# Antibody Fv mutations against a Clostridium helix-turn-helix protein

The binder, an antibody Fv, covered a largely helical surface of a helix-turn-helix domain-containing protein from Clostridium, with a hydrophobic patch near the N-terminus and a run of basic side chains further along. Nothing here was made or assayed, and all structures and outcomes were computed.

Target sequence: MSKVLFLRRGYAIPQELVADKLGISRKTLRKKEKGEGDFTKSEMIAYTDILKNYDPELTVDEIFFN

Starting design: VH: QVQLLESGGGLVQPGGSLRLSCAASGFTISDYAISWVRQAPGKGLEWVSGIVVSLDKTYYADSVKGRFTISRDNSKNTLYLQMNSLRAEDTAVYYCARDPEPDSLDYAFGYWGQGTLVTVSS VL: QSVLTQPPSASGTPGQRVTISCSGSSSIDDDDDVSWYQQLPGTAPKLLIYKNNKRPSGVPDRFSGSKSGTSASLAISGLQSEDEADYYCSAYDDSGNEAVFGGGTKLTVL

Numbering is sequential along each chain. Binder residues are marked heavy or light, and unmarked residues belong to the target.

At the start, the heavy chain's CDR-H2 and CDR-H3 covered M1, F6 and R9 through A12. The light chain's CDR-L3 met R8, R9, A12 and Q15, while aspartates in CDR-L1 paired with K27, R30 and K34. Each trial was built on and compared with the current lead, initially the starting design.

## Trial 1: heavy Y59T/L105F, light D94W

There was reason to expect that heavy Y59T/L105F with light D94W would weaken binding. Heavy Y59 had hydrogen-bonded to the G10 backbone, heavy L105 had lain against R9, and light D94 had formed a salt bridge with R8. Threonine lacks tyrosine's reach and tryptophan lacks a charge, but the variant could not be placed reliably, so the cause remained uncertain.

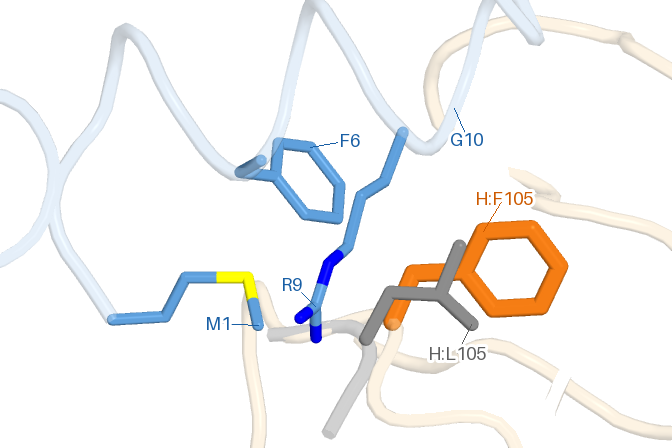
Heavy L105F with target M1, F6, R9 and G10; close-ups show the old side chain in gray, the new one in orange and target residues in blue. Here and below, any dashes link polar atoms that lie close in one sampled model; the text counts only contacts that most of the models share.

## Trial 2: heavy S54M

The heavy S54M variant was predicted to keep about the same affinity. Serine had only grazed F6, whereas the longer methionine packed against it. Heavy D103 lost its own F6 contact, so one contact may simply have replaced another. The starting design remained the current lead.

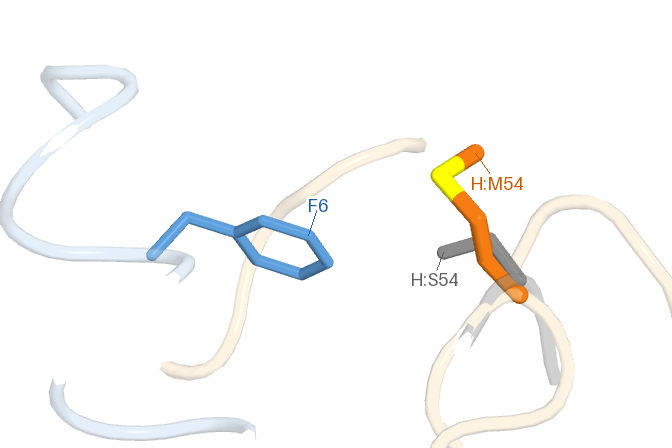
Heavy S54M beside target F6.

## Trial 3: heavy D106L

Per the model, heavy D106L probably raised affinity by a large margin. The CDR-H3 aspartate had touched M1 and formed a salt bridge with R9, and leucine kept only the M1 contact. Heavy S104 gained packing on M1 and heavy Y59 on G10, while heavy D103 slipped away from F6.

A nonpolar neighbour apparently suited methionine well enough to outweigh the salt bridge, perhaps because burying a carboxylate means stripping away its water. This variant became the current lead.

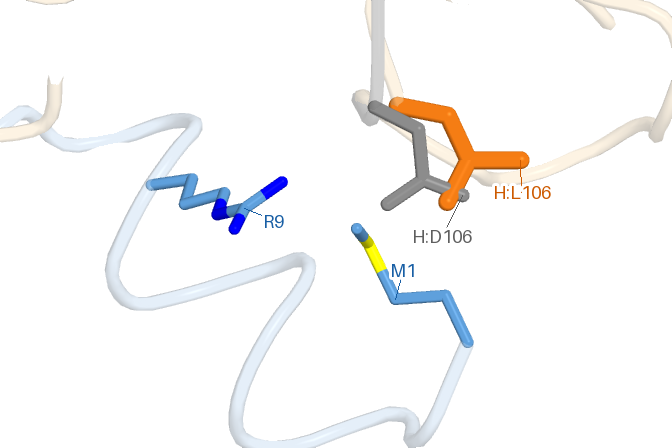
Heavy D106L with target M1 and R9.

## Trial 4: heavy S54T, light D30G/N97T

In short, heavy S54T with light D30G/N97T was predicted to be far worse. In the current lead, heavy S54 skimmed F6, light D30 paired with K27 and light N97 rested on A12. Glycine removed a charge and could have loosened CDR-L1, though no dependable pose emerged to support that reading.

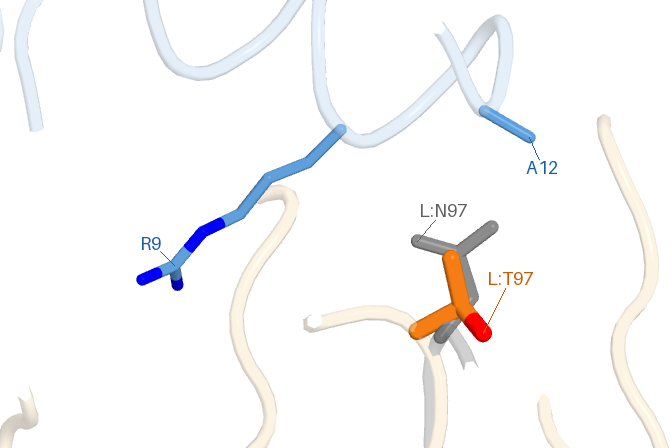
Light N97T laid onto the earlier design's pose, with target R9 and A12.

## Trial 5: light D31N/D32L

Light D31N/D32L was expected to make binding weaker. Light D31 had packed on R30 and K31, formed a salt bridge with R30 and made a backbone hydrogen bond to K34, although it lay near the like-charged E36. Asparagine kept the R30 packing and the hydrogen bond but lost the rest. Light D32 had been marginal, and its replacement found no steady partner.

Heavy L105 gained an F6 contact, but removing two negative charges opposite a basic surface plausibly mattered more.

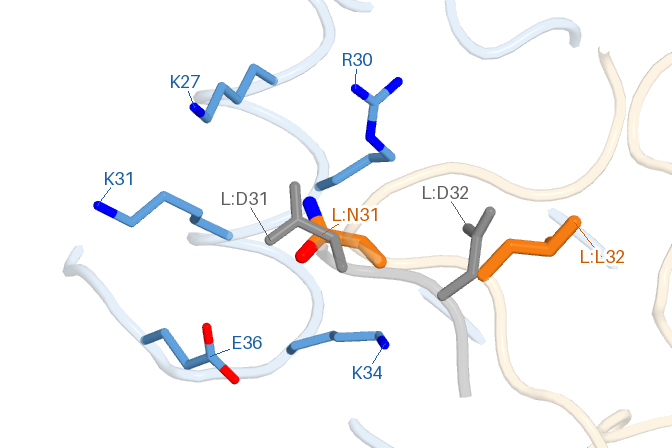
Light D31N/D32L with target K27, R30, K31, K34 and E36.

## Trial 6: heavy Y59D, light D31W/D94S

The variant with heavy Y59D and light D31W/D94S was predicted to lose affinity. The short aspartate at heavy 59 lost the hydrogen bond to G10. Light W31 and S94 made no lasting contacts, giving up the salt bridges to R30 and R8. New contacts from heavy L55, heavy K57 and light D29 apparently fell short of replacing three anchors.

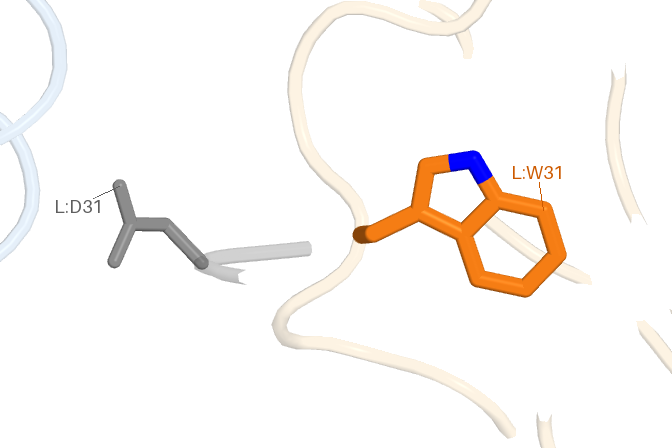
Light D31W, with the old binder laid onto the new pose and no target residues drawn.

## Trial 7: heavy S104R, light D31T

According to the model, heavy S104R with light D31T probably lowered affinity sharply. Heavy S104 had packed on M1, but arginine only brushed F6, and heavy L106 lost M1 as well. Light T31 packed on K27 and R30 and made backbone hydrogen bonds to R30 and K34, but could form no salt bridge. Either the disturbed M1 packing or the lost charge could have been responsible.

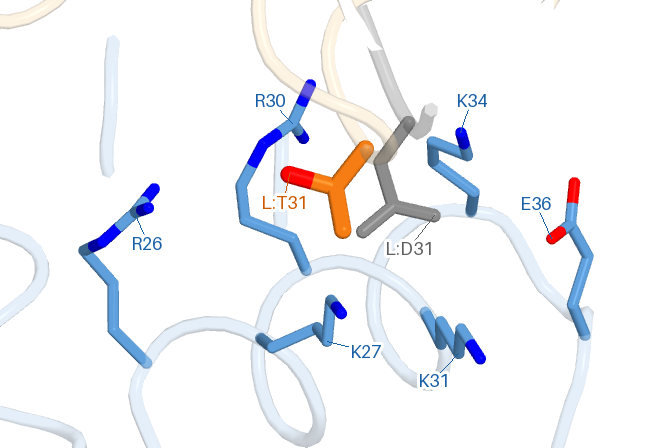
Light D31T with target R26, K27, R30, K31, K34 and E36.

## Trial 8: heavy Y59L/S104D, light D30G

The computed verdict on heavy Y59L/S104D with light D30G was far worse. Heavy L59 had no hydroxyl to offer the G10 backbone, heavy D104 scarcely reached M1, and light G30 gave up the K27 salt bridge. Heavy L55, K57 and L105 picked up packing on Y11, G10 and M1 respectively, seemingly too little to compensate.

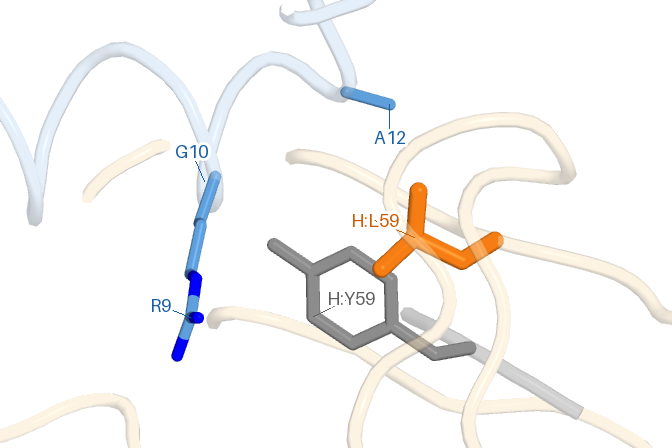
Heavy Y59L with target R9, G10 and A12.

## Trial 9: heavy D103L, light Y92S

There were grounds to expect that heavy D103L with light Y92S would make binding much weaker. Heavy D103 had been only lightly touching F6, while light Y92 had packed on R9. Serine cannot replace the broad face that tyrosine offers an arginine, but with the variant's position unresolved, neither mutation could be singled out.

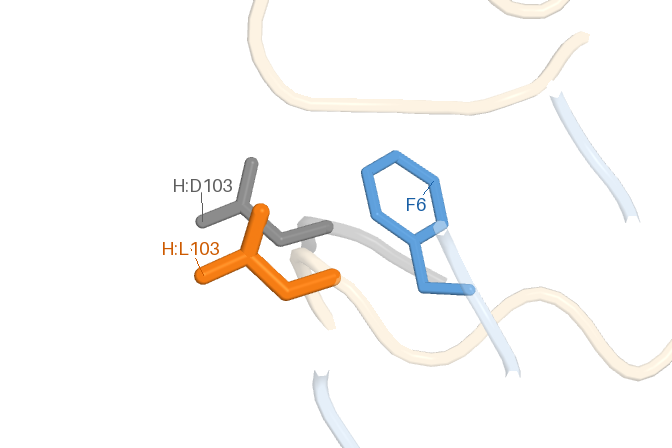
Heavy D103L laid onto the earlier design's pose, with target F6.

## Trial 10: heavy P100K/D103Y

The heavy P100K/D103Y variant was predicted to gain affinity. Tyrosine at heavy 103 packed on F6, turning a glancing contact into a pairing of aromatic side chains. Heavy 100 had no steady target contact as either proline or lysine. The tyrosine offered the more visible explanation, though removing proline might also have changed the shape of CDR-H3. Both mutations were carried into the current lead.

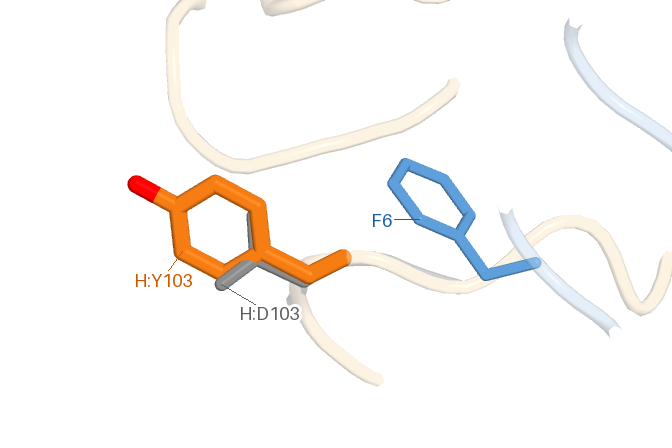
Heavy D103Y beside target F6.

## Trial 11: light D30P/D33L/Y92V

Per the model, light D30P/D33L/Y92V probably reduced affinity greatly. The salt bridges from light D30 to K27 and light D33 to K34 disappeared, and valine hardly reached R9. Light D94 also lost R8, heavy L55 lost L7 and heavy S104 lost M1. Although light D31 took over K34 and heavy L105 gained M1 and F6, nonpolar replacements seemed a poor match for the basic surface.

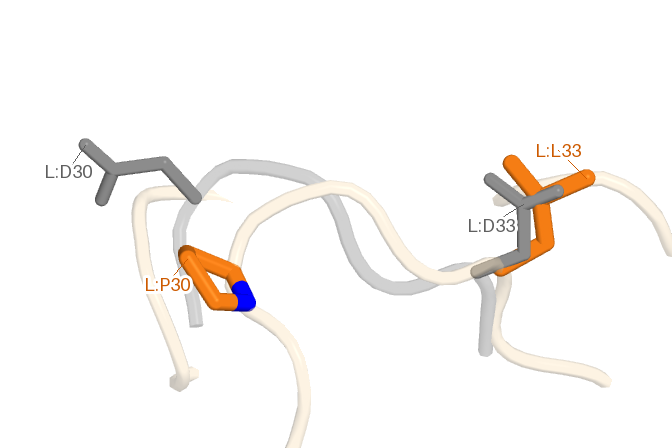
Light D30P/D33L, with the old binder laid onto the new pose and no target residues drawn.

## Trial 12: heavy K57R, light V34I/Y92E

Summed up, heavy K57R with light V34I/Y92E was predicted to be much worse. Heavy K57 had packed on Y11 and light Y92 on R9, while light V34 had no regular partner. No trustworthy pose was obtained. This was another setback involving the loss of light Y92, which suggested that its ring mattered, even when the replacement could in principle pair with arginine.

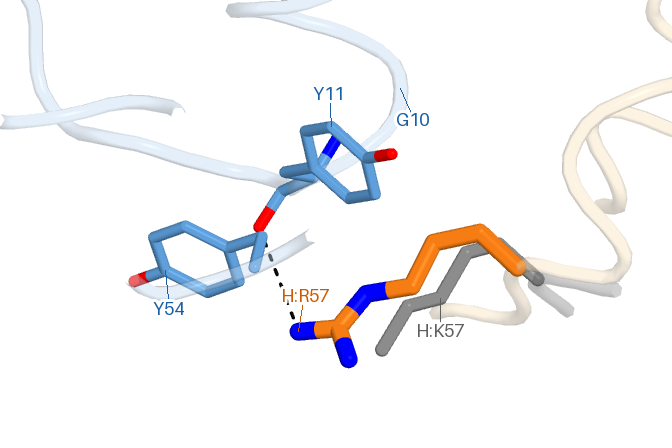
Heavy K57R with target G10, Y11 and Y54.

## Trial 13: heavy L105T

Heavy L105T was expected to weaken binding substantially. Threonine kept both the packing and the backbone hydrogen bond to R9 and added F6, while heavy Y59 gained A12. The contacts therefore did not explain the result. The smaller, polar, beta-branched side chain may have filled the site less well or strained the loop.

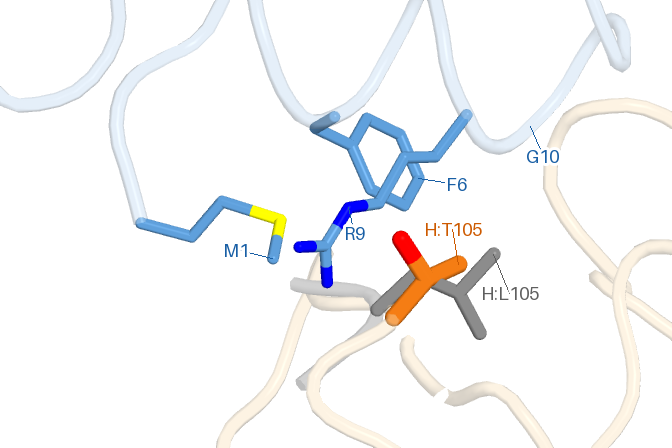
Heavy L105T with target M1, F6, R9 and G10.

## Trial 14: heavy S104D

The heavy S104D variant was predicted to lose a great deal of affinity. Serine had packed on M1, whereas aspartate only skirted M1 and F6. Heavy Y59 shifted its packing from G10 to A12, and light D94 lost Q15. Together with the arginine in trial 7, this suggested that a larger, charged side chain fitted poorly beside the hydrophobic patch.

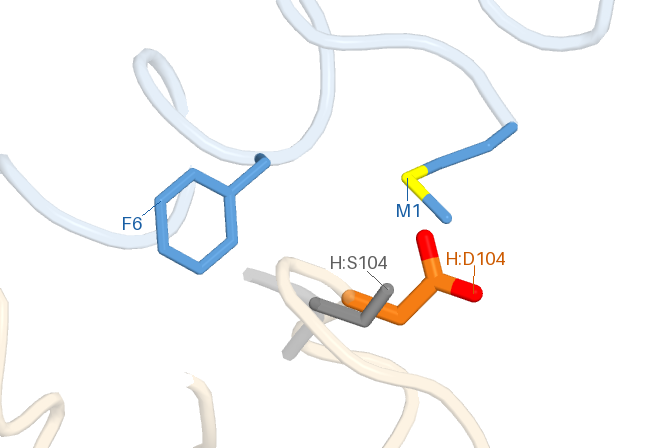
Heavy S104D with target M1 and F6.

## Trial 15: heavy Y103D, light N97V

In the model, heavy Y103D with light N97V probably lowered affinity. Both positions kept their partners, F6 and A12 respectively, but heavy L55 lost L7 and heavy S104 lost M1. The result was consistent with F6 preferring an aromatic neighbour, although the accompanying valine prevented a clean test.

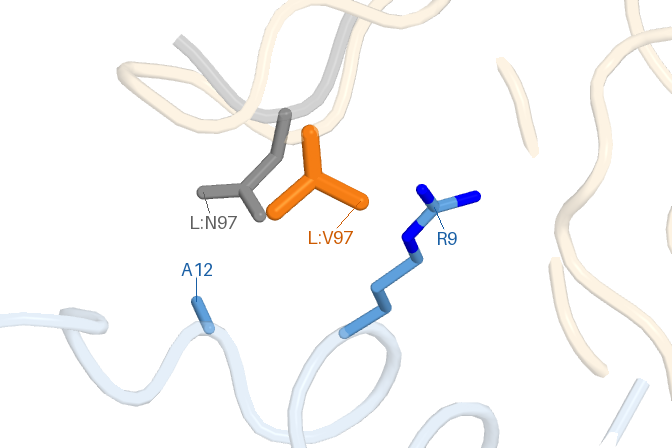
Light N97V with target R9 and A12.

## Trial 16: heavy K57R, light D29T/D93L

In a word, the prediction for heavy K57R with light D29T/D93L was better. Arginine kept lysine's packing on Y11, and its branched, donor-rich tip could account for new hydrogen bonds to the G10 and Y11 backbone. Light 29 exchanged a salt bridge with R30 for packing, while light D31 gained a salt bridge with K27. Light 93 had no steady contact before or after.

All three mutations entered the current lead, and none could be credited alone. The result did suggest that the light mutations, rather than heavy K57R, had caused the drop in trial 12.

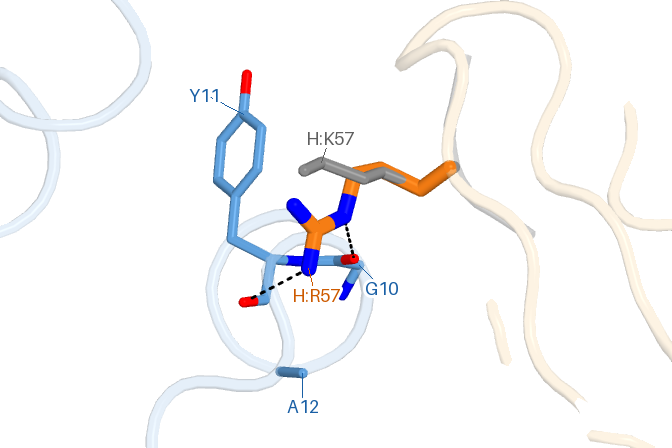
Heavy K57R with target G10, Y11 and A12.

## Final design

The best design carried heavy K57R/P100K/D103Y/D106L and light D29T/D93L. It was predicted to bind far better than the start, with a confidently modelled interface that also included a hydrogen bond from heavy E101 to the M1 backbone.

Final sequence: VH: QVQLLESGGGLVQPGGSLRLSCAASGFTISDYAISWVRQAPGKGLEWVSGIVVSLDRTYYADSVKGRFTISRDNSKNTLYLQMNSLRAEDTAVYYCARDKEPYSLLYAFGYWGQGTLVTVSS VL: QSVLTQPPSASGTPGQRVTISCSGSSSITDDDDVSWYQQLPGTAPKLLIYKNNKRPSGVPDRFSGSKSGTSASLAISGLQSEDEADYYCSAYLDSGNEAVFGGGTKLTVL

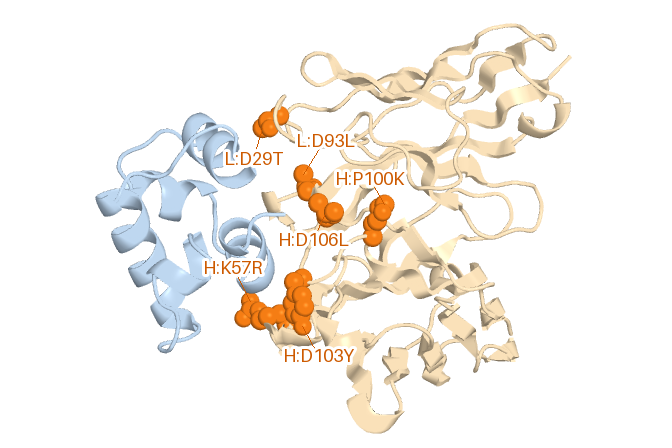
The whole final complex, with the target pale blue, the binder pale orange and side chains that differ from the start as orange spheres.

## What the target wanted from a binder

Around M1 and F6, the predictions favored uncharged packing: leucine at heavy 105 and 106, a small serine at heavy 104 and probably tyrosine at heavy 103, alongside heavy V52 and L55. Heavy D106L was the only improvement isolated to one mutation. At the G10 and Y11 backbone, the favored designs offered long hydrogen-bond donors, heavy Y59 and R57.

The basic surface appeared to want aspartates at light 30, 31 and 33 for K27, R30, K31 and K34, and at light 94 for R8, with the ring of light Y92 against R9. That evidence came from combined mutations, and light D29 proved replaceable.

The predictions argued against charge at heavy 104, threonine at heavy 105, replacing heavy Y59 or light Y92, and stripping the central aspartates from CDR-L1. Extra contacts alone were a poor guide, and side chains that matched the local chemistry generally fared better.